User: How can an antibody grip a surface where charged side chains lie among hydrophobic ones and exposed backbone? The target is the translational regulator CsrA from Thermotoga petrophila.

Target: MLVLTRRVGEKIVIGEDIVITVLKIEGNSVKIGIEAPRHVKILREELYEELKSENIKASEVSKDDLKGVLKNDKGYKGPGTSS

Starting antibody Fv: VH: EVQLVESGGGLVKPGGSLRLSCAASGFTFDIHRMHWVRQTPEKRLEWVATINSVGNAKYFPDSVKGRFTISRDNAKNSLYLQMNSLRAEDTAVYYCARESINEGYSGDSGLAVWGQGTTVTVSS VL: DIVMTQTPLSLSVTPGQPASISCKSSQRYDENGNDLSVNWYLQKPGQSPQLLIYYNSKRASGVPDRFSGSGSGTDFTLKISRVEAEDVGVYYCMQDWDYPRTFGGGTKVEIK

Predicted structure:
Amino acid sequence: MLVLTRRVGEKIVIGEDIVITVLKIEGNSVKIGIEAPRHVKILREELYEELKSENIKASEVSKDDLKGVLKNDKGYKGPGTSS
Amino acid sequence: EVQLVESGGGLVKPGGSLRLSCAASGFTFDIHRMHWVRQTPEKRLEWVATINSVGNAKYFPDSVKGRFTISRDNAKNSLYLQMNSLRAEDTAVYYCARESINEGYSGDSGLAVWGQGTTVTVSS
Amino acid sequence: DIVMTQTPLSLSVTPGQPASISCKSSQRYDENGNDLSVNWYLQKPGQSPQLLIYYNSKRASGVPDRFSGSGSGTDFTLKISRVEAEDVGVYYCMQDWDYPRTFGGGTKVEIK
């Protein structure tokens, strides 16, 4: 396992086209930006487990989830990253 | 205020070269993917190039691949398009555009910030 | 390449009446098997394009709620519930899920 220490604004480059940026650290949370090609799937771990177990009925993403957590929902992927 | 300002357009003969610049201000430039989009005289919009936040991934349609190069200088908040072997069909208004960063599940992006455009005319 | 076909080419609308613009993609899935989605742009006369809708149905910041988007499969729709004078311009759909990213041909909206 590789472990890296990064400060706000610093980045990690993975391969040729994946970039992770530490955008903000607030208390016990961190805001992370992820750039990747579309074939790289990026999901919060809890969404991944939910989609795998439900075989797609991706729980309807609540309005609250649109603001900061999973918005569930969504069995869909955007160009770029999901959070 | 968030701004993108393109420059470097002009009249050039077929086979010539031009370099377009885009100056960014009012936002953190080095976290955004950046794009060039052109609008033809017929008012069609065509995607021309994309570059990731660090500049190590670059994407082009076949119509310009091998002739155009995209680059960025994050220290100067600047985006560039080098256009070589220009053809009449490259005549257009060239826009610099910033991809949105959307928090949340979908992470989908759109081009929410556009410059005013710079005109490139390729003619004998 | 994914072709985005917009209809109609133009609309002439009485103020306060609804409008609907269709965008149809030539395929449903990107090269990785994900469903396509579209963004919608408005270019007002003399201005640069502006983002209205992303990810089929999400309104960009500051966009009035009279604009709504929907779609699935290959069929995508932008609706304006009550057209206002400031809504005049050319509307474009765009898929940016697959390379090359492609736009529809545009729909001109005018006030009658």

Advisor: It has to cover nonpolar surface while giving polar groups partners to replace the water they lose. All structures and outcomes here are computed predictions about the interface, not measurements. H: and L: mark heavy- and light-chain residues, target residues have no prefix, and numbering is sequential along each chain. Each step mutates the parent, the best design so far.

User: H:Tyr59 grazes Asp17 and Pro37, and the L:Trp97 backbone hydrogen-bonds to Arg38. Is H:p.Tyr59Arg/L:p.Trp97Tyr predicted to improve on the parent?

Advisor: No, they are roughly equal. L:Tyr97 keeps the backbone bond, lies against Arg38 and Lys77, and hydrogen-bonds to the latter, while H:Arg59 finds no lasting partner. The added contacts bring no evident benefit.

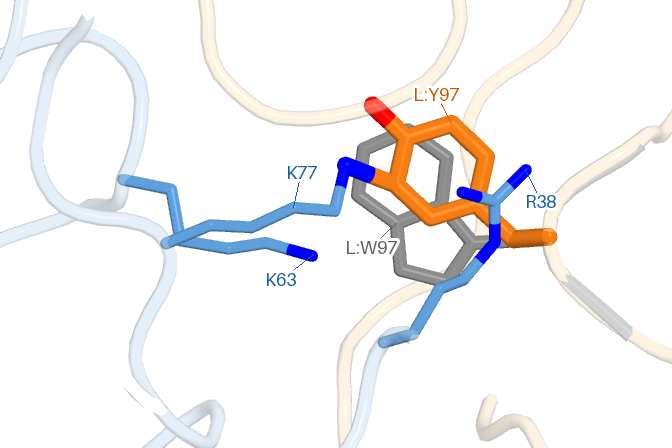
L:p.Trp97Tyr, with the old side chain gray, the new one orange, and target Arg38, Lys63 and Lys77 blue. Throughout, dashed lines are the polar contacts of just the one model drawn; the description keeps to bonds found in a majority of the models.

User: L:Asn32 rests on His39. Is predicted binding enhanced by pairing that same tyrosine with aspartate here, L:p.Asn32Asp/L:p.Trp97Tyr?

Advisor: No, it is essentially unaltered. L:Asp32 forms a salt bridge with Lys41, and L:Tyr97 lies along Lys74 through Lys77. The ion pair may only repay the cost of shedding water.

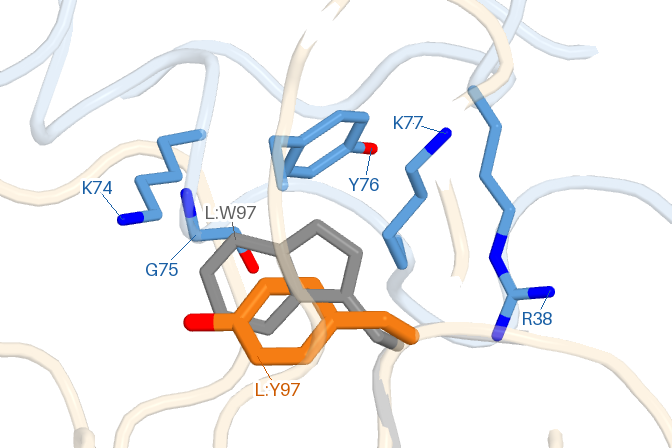
L:p.Trp97Tyr with target Arg38 and Lys74 through Lys77.

User: H:Asn56 hydrogen-bonds to the Glu16 backbone. Does H:p.Asn56Ser/L:p.Asn32Tyr hold the target more tightly?

Advisor: Seemingly yes, by prediction, and it becomes the parent. H:Ser56 preserves the Glu16 bond, while L:Tyr32 both touches and hydrogen-bonds to His39. A ring bearing a hydroxyl plausibly suits histidine, though neither mutation is tested alone.

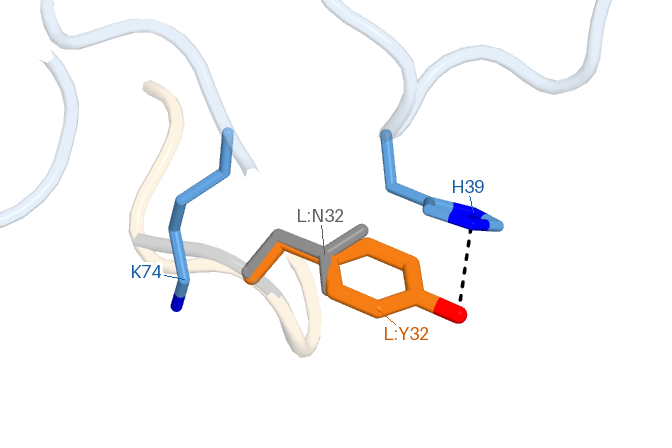
L:p.Asn32Tyr with target His39 and Lys74.

User: L:Gly33 has no stable contact, and L:Trp97 now leans on Arg38. Is modelled binding weaker or stronger with L:p.Gly33Pro/L:p.Trp97Leu?

Advisor: Slightly stronger, so both carry forward. L:Pro33 meets His39 and Lys41 and bonds to Arg38 through its backbone. L:Leu97 still touches Arg38, and L:Tyr32 moves from His39 to Leu43. Proline may steady the first light-chain loop.

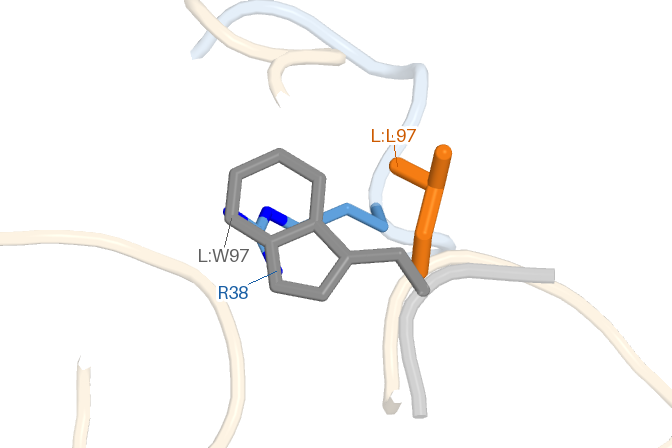
L:p.Trp97Leu with target Arg38.

User: H:Arg33 brushes Glu35 and Ala36, while L:Tyr32 sits against Leu43 and Leu66. Is H:p.Arg33Ile/L:p.Tyr32Trp a predicted improvement?

Advisor: No, it is about level. H:Ile33 contacts Glu35, and L:Trp32 spreads over Lys41, Leu43, Ala58, Lys63 and Leu66. L:Asp35 loses its backbone bond to Arg38, perhaps offsetting the wider coverage.

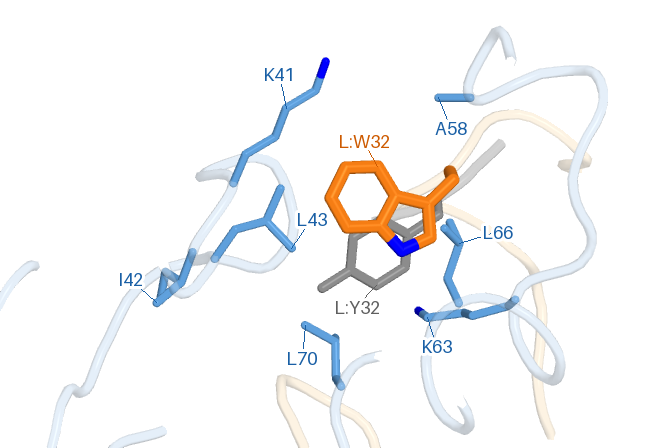
L:p.Tyr32Trp with target residues including Lys41, Leu43, Lys63 and Leu66.

User: L:Glu31 has no regular partner, whereas L:Pro33 engages Arg38, His39 and Lys41. Does L:p.Glu31Tyr/L:p.Pro33Gly enhance computed binding?

Advisor: No, it is diminished. L:Tyr31 finds no partner either, L:Gly33 only skims Lys63, and neighboring residues let go of Leu43 and Arg38. A looser loop could contribute, but so could the tyrosine.

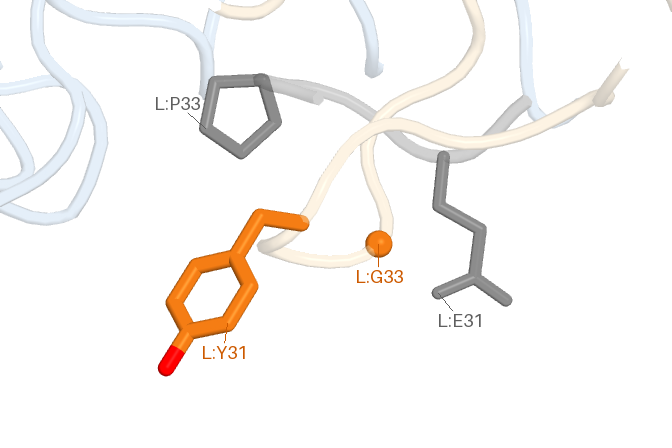
L:p.Glu31Tyr/L:p.Pro33Gly, with no target residue near enough to draw.

User: H:Gly104 lightly touches Arg44, Leu70 and Lys71, and L:Tyr55 lies against Lys67 and Lys71. Does H:p.Gly104Val/L:p.Tyr55Gln hold on more tightly?

Advisor: Seemingly not; its predicted grip loosens. H:Val104 makes no lasting contact, and L:Gln55 just reaches Arg38. Removing the ring from the lysines may hurt, or valine may restrict a loop that needs glycine's flexibility.

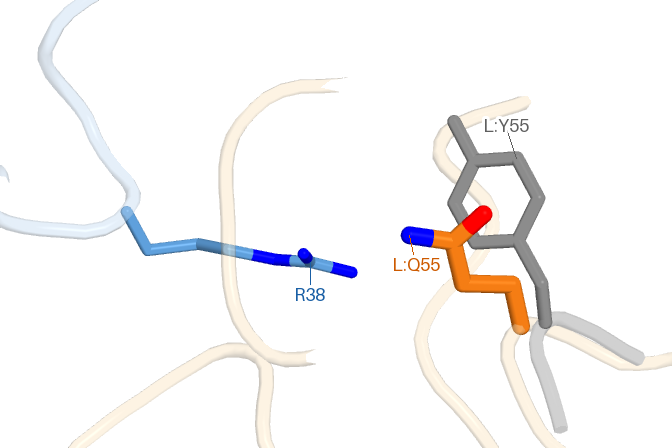
L:p.Tyr55Gln with target Arg38.

User: H:Ile31 rests on Leu23, and L:Asp30 grazes Lys63. Is binding expected to be weaker or stronger with H:p.Ile31Asn/L:p.Asp30Leu?

Advisor: Neither. In a different pose, H:Asn31 hydrogen-bonds to Lys11 and L:Leu30 meets Thr81. These may compensate for the lost hydrophobic contact.

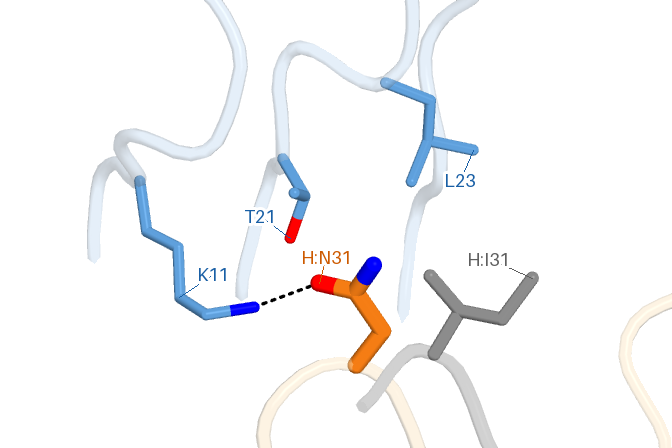
H:p.Ile31Asn with target Lys11, Thr21 and Leu23.

User: H:Arg33 still skims Glu35 and Ala36, and framework residue L:Tyr54 has no firm contact. Is H:p.Arg33Tyr/L:p.Tyr54Ser predicted to beat the parent?

Advisor: No, they are roughly equal. H:Tyr33 settles against Glu35, and L:Ser54 stays unengaged. Contacts appear at Glu16 and Lys77 while others vanish at Leu23, Lys41 and Leu43, suggesting an even trade.

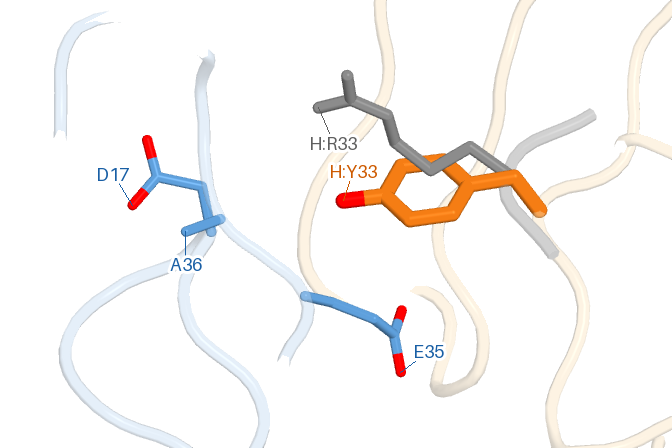
H:p.Arg33Tyr with target Asp17, Glu35 and Ala36.

User: H:Val54 covers the strand residues Lys11 and Val19, and L:Glu31 remains unpartnered. Is predicted binding enhanced by H:p.Val54Met/L:p.Glu31Trp?

Advisor: No, it is diminished. H:Met54 adds Val13 and L:Trp31 covers His39 through Lys41, but L:Pro33 leaves Lys41 and L:Asp35 loses Arg38. Either larger side chain might disturb the fit despite touching more surface.

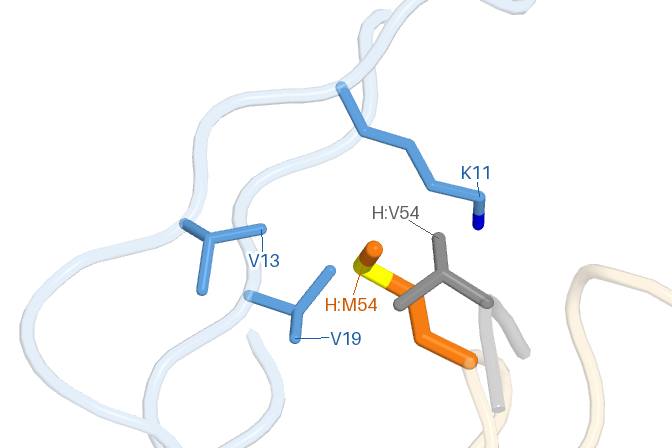
H:p.Val54Met with target Lys11, Val13 and Val19.

User: H:Ser56 bonds to the Glu16 backbone, and L:Leu97 touches Arg38. Does the double reversion H:p.Ser56Asn/L:p.Leu97Trp hold more tightly?

Advisor: Seemingly not; its modelled grip stays similar. Both restored residues make those same contacts in a different pose. This hints that the earlier gains owe more to L:Tyr32 and L:Pro33, without proving it.

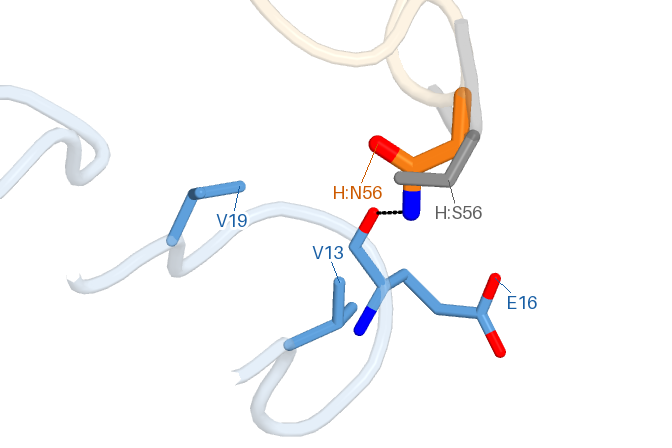
H:p.Ser56Asn with target Val13, Glu16 and Val19.

User: H:Ser53 hydrogen-bonds to Lys11 and Glu35, while H:Asn102 has no consistent contact. Is computed binding weaker or stronger with H:p.Ser53Thr/H:p.Asn102Ala?

Advisor: Neither. H:Thr53 keeps the Glu35 bonds but drops Lys11, which gains a salt bridge with H:Asp30. H:Ala102 merely brushes Gly68. The retained hydroxyl probably helps make the swap tolerable.

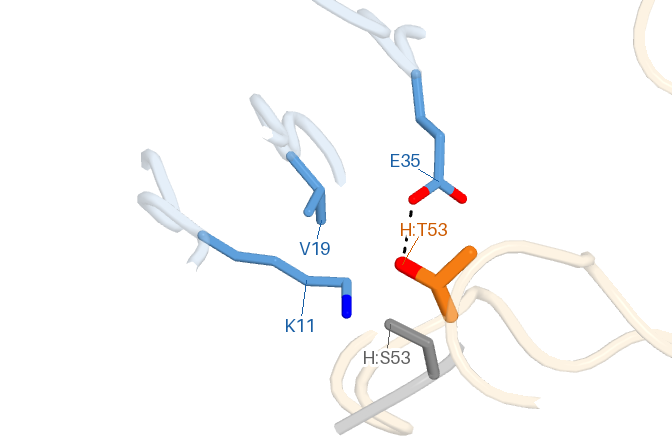
H:p.Ser53Thr with target Lys11, Val19 and Glu35.

User: L:Pro33 contacts Arg38, His39 and Lys41, and L:Lys58 is unengaged. Is L:p.Pro33Gly/L:p.Lys58Asn a predicted improvement?

Advisor: No, it is roughly equal. Glycine again gives up proline's contacts, but L:Asn58 hydrogen-bonds to Lys71, possibly compensating. Losing this proline is therefore not always costly overall.

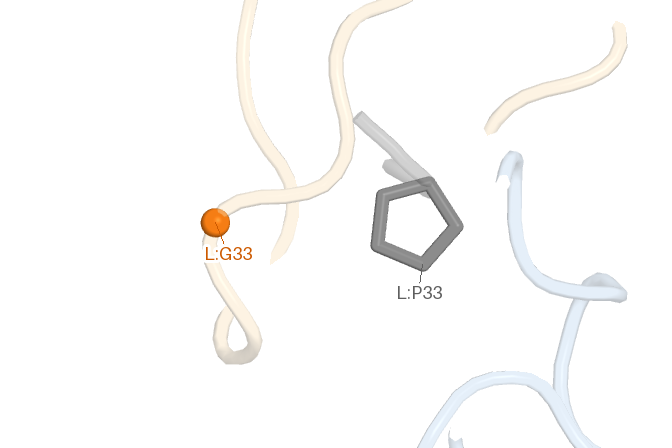
L:p.Pro33Gly, with no target residue within drawing range.

User: H:Arg33 has only its glancing contacts with Glu35 and Ala36, and H:Ala112 has none that persist. Does H:p.Arg33Thr/H:p.Ala112Asp enhance predicted binding?

Advisor: Yes, slightly, and this becomes the parent. H:Thr33 hydrogen-bonds to Glu35, H:Asp112 has no stable partner, and some light-chain contacts lapse. Isoleucine and tyrosine only leaned on Glu35, so a short hydrogen-bond donor may fit better, although an indirect effect of H:Asp112 remains possible.

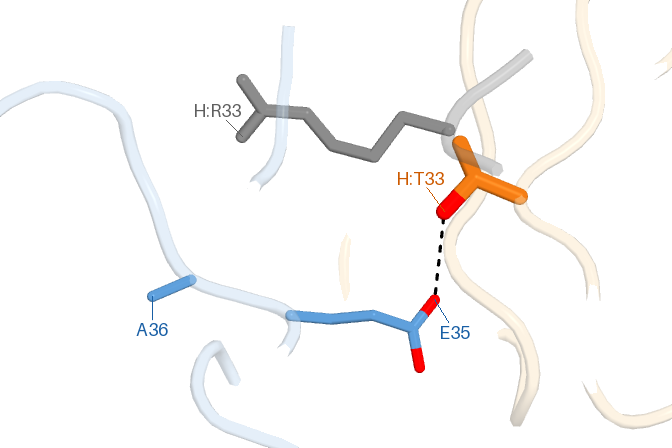
H:p.Arg33Thr with target Glu35 and Ala36.

User: H:Ala57 sits against Asp17, and H:Asp108 grazes Lys77. Does H:p.Ala57Ser/H:p.Asp108Glu hold the target more tightly?

Advisor: Seemingly not; its computed grip loosens. H:Ser57 still meets Asp17, and H:Glu108 lacks a lasting contact. These local changes explain little, but the shifted pose breaks a salt bridge between L:Asp96 and Arg38, which may matter.

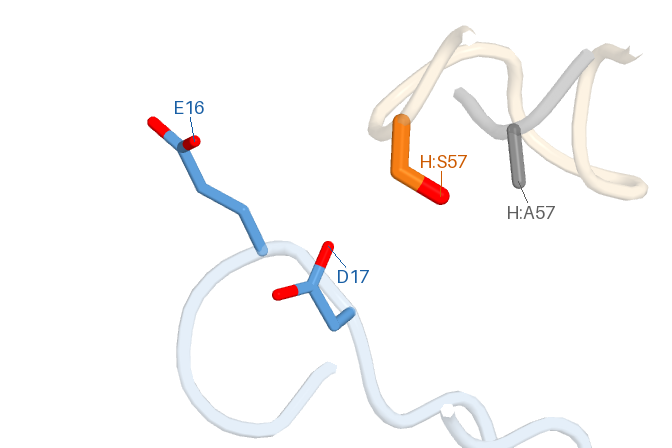
H:p.Ala57Ser with target Glu16 and Asp17.

User: H:Val54 lies on Lys11 and Val19, and L:Asn34 scarcely reaches Arg38. Is predicted binding weaker or stronger with H:p.Val54Ile/L:p.Asn34Lys?

Advisor: Stronger, and both mutations are kept. H:Ile54 adds Val13, while L:Lys34 hydrogen-bonds to the Arg38 backbone despite the nearby like charge. Methionine also reached Val13, so that contact alone is no explanation. Isoleucine's branched shape or the different accompanying mutation could account for the contrast.

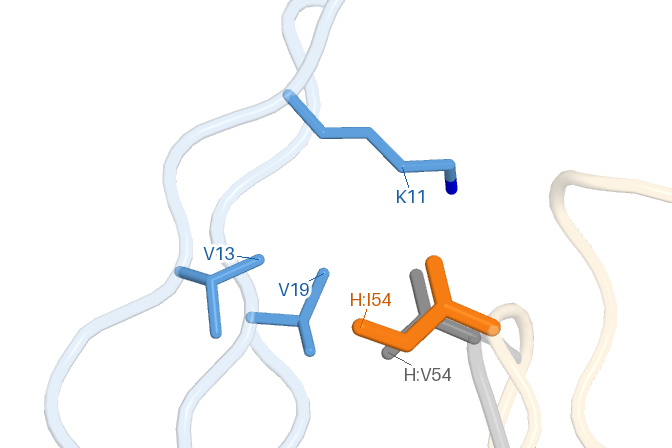
H:p.Val54Ile with target Lys11, Val13 and Val19.

User: H:Ile31 now only skims Lys11, Thr21 and Leu23, and L:Asp98 brushes Arg38. Is H:p.Ile31Val/L:p.Asp98His predicted to improve on the parent?

Advisor: No, it is a large step backward. H:Val31 contacts Leu23 and L:His98 hydrogen-bonds to Lys74, but L:Tyr32 leaves Leu47 and the L:Asp96 salt bridge breaks. Removing negative charge near Arg38 is a plausible cause, though it is not isolated.

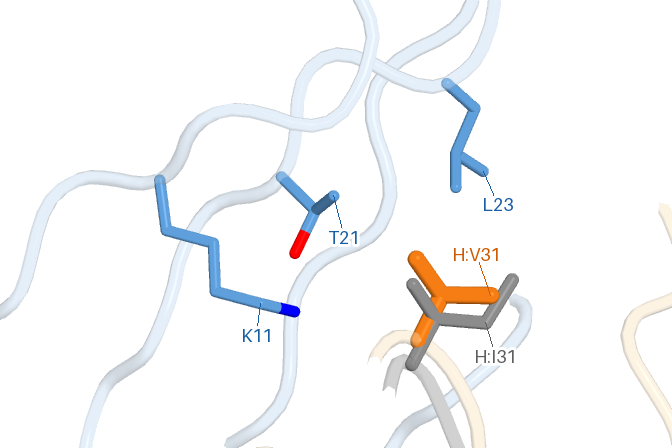
H:p.Ile31Val with target Lys11, Thr21 and Leu23.

User: Which design comes out best overall?

Advisor: The one carrying H:p.Arg33Thr/H:p.Val54Ile/H:p.Asn56Ser/H:p.Ala112Asp and L:p.Asn32Tyr/L:p.Gly33Pro/L:p.Asn34Lys/L:p.Trp97Leu. It is predicted to be far better than the start, with moderate confidence in the modelled interface.

Its sequence: VH: EVQLVESGGGLVKPGGSLRLSCAASGFTFDIHTMHWVRQTPEKRLEWVATINSIGSAKYFPDSVKGRFTISRDNAKNSLYLQMNSLRAEDTAVYYCARESINEGYSGDSGLDVWGQGTTVTVSS VL: DIVMTQTPLSLSVTPGQPASISCKSSQRYDEYPKDLSVNWYLQKPGQSPQLLIYYNSKRASGVPDRFSGSGSGTDFTLKISRVEAEDVGVYYCMQDLDYPRTFGGGTKVEIK

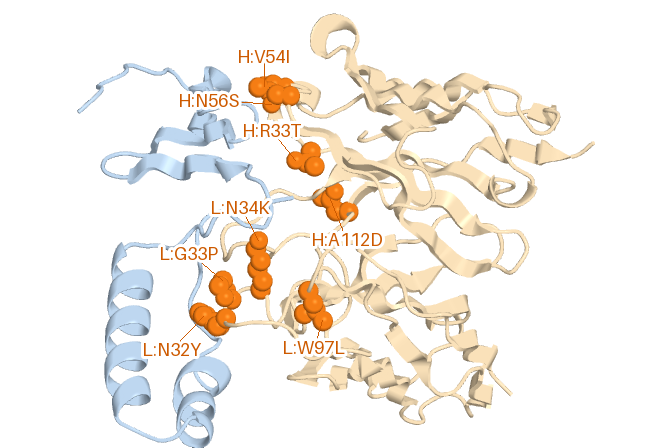
The whole final complex, with the target pale blue, the binder pale orange, and side chains that differ from the start as orange spheres.

User: What does this target want from a binder?

Advisor: On the target's strands, the predictions favor a branched hydrophobic residue, H:Ile54, over Lys11, Val13 and Val19, with small hydrogen-bonding groups around it. H:Thr33 and H:Ser53 serve Glu35, and H:Ser56 serves the backbone of loop residue Glu16.

Around Arg38, they favor keeping the acidic L:Asp96 and L:Asp98, along with hydrogen bonds from L:Lys34 and the L:Leu97 backbone. Rings cover the nonpolar surface: L:Pro33 on Leu43, L:Tyr32 on Leu47, Leu51 and Tyr76, and H:Tyr105 on Leu47 and Tyr76 through Gly78. Beside that tyrosine, H:Gly104 offers its backbone to Arg44.

Because the mutations come in pairs, the warnings are tentative. The predictions disfavor aromatic replacements for L:Glu31, changing H:Gly104 and L:Tyr55 together, and gaining new contacts at the expense of the Arg38 salt bridge.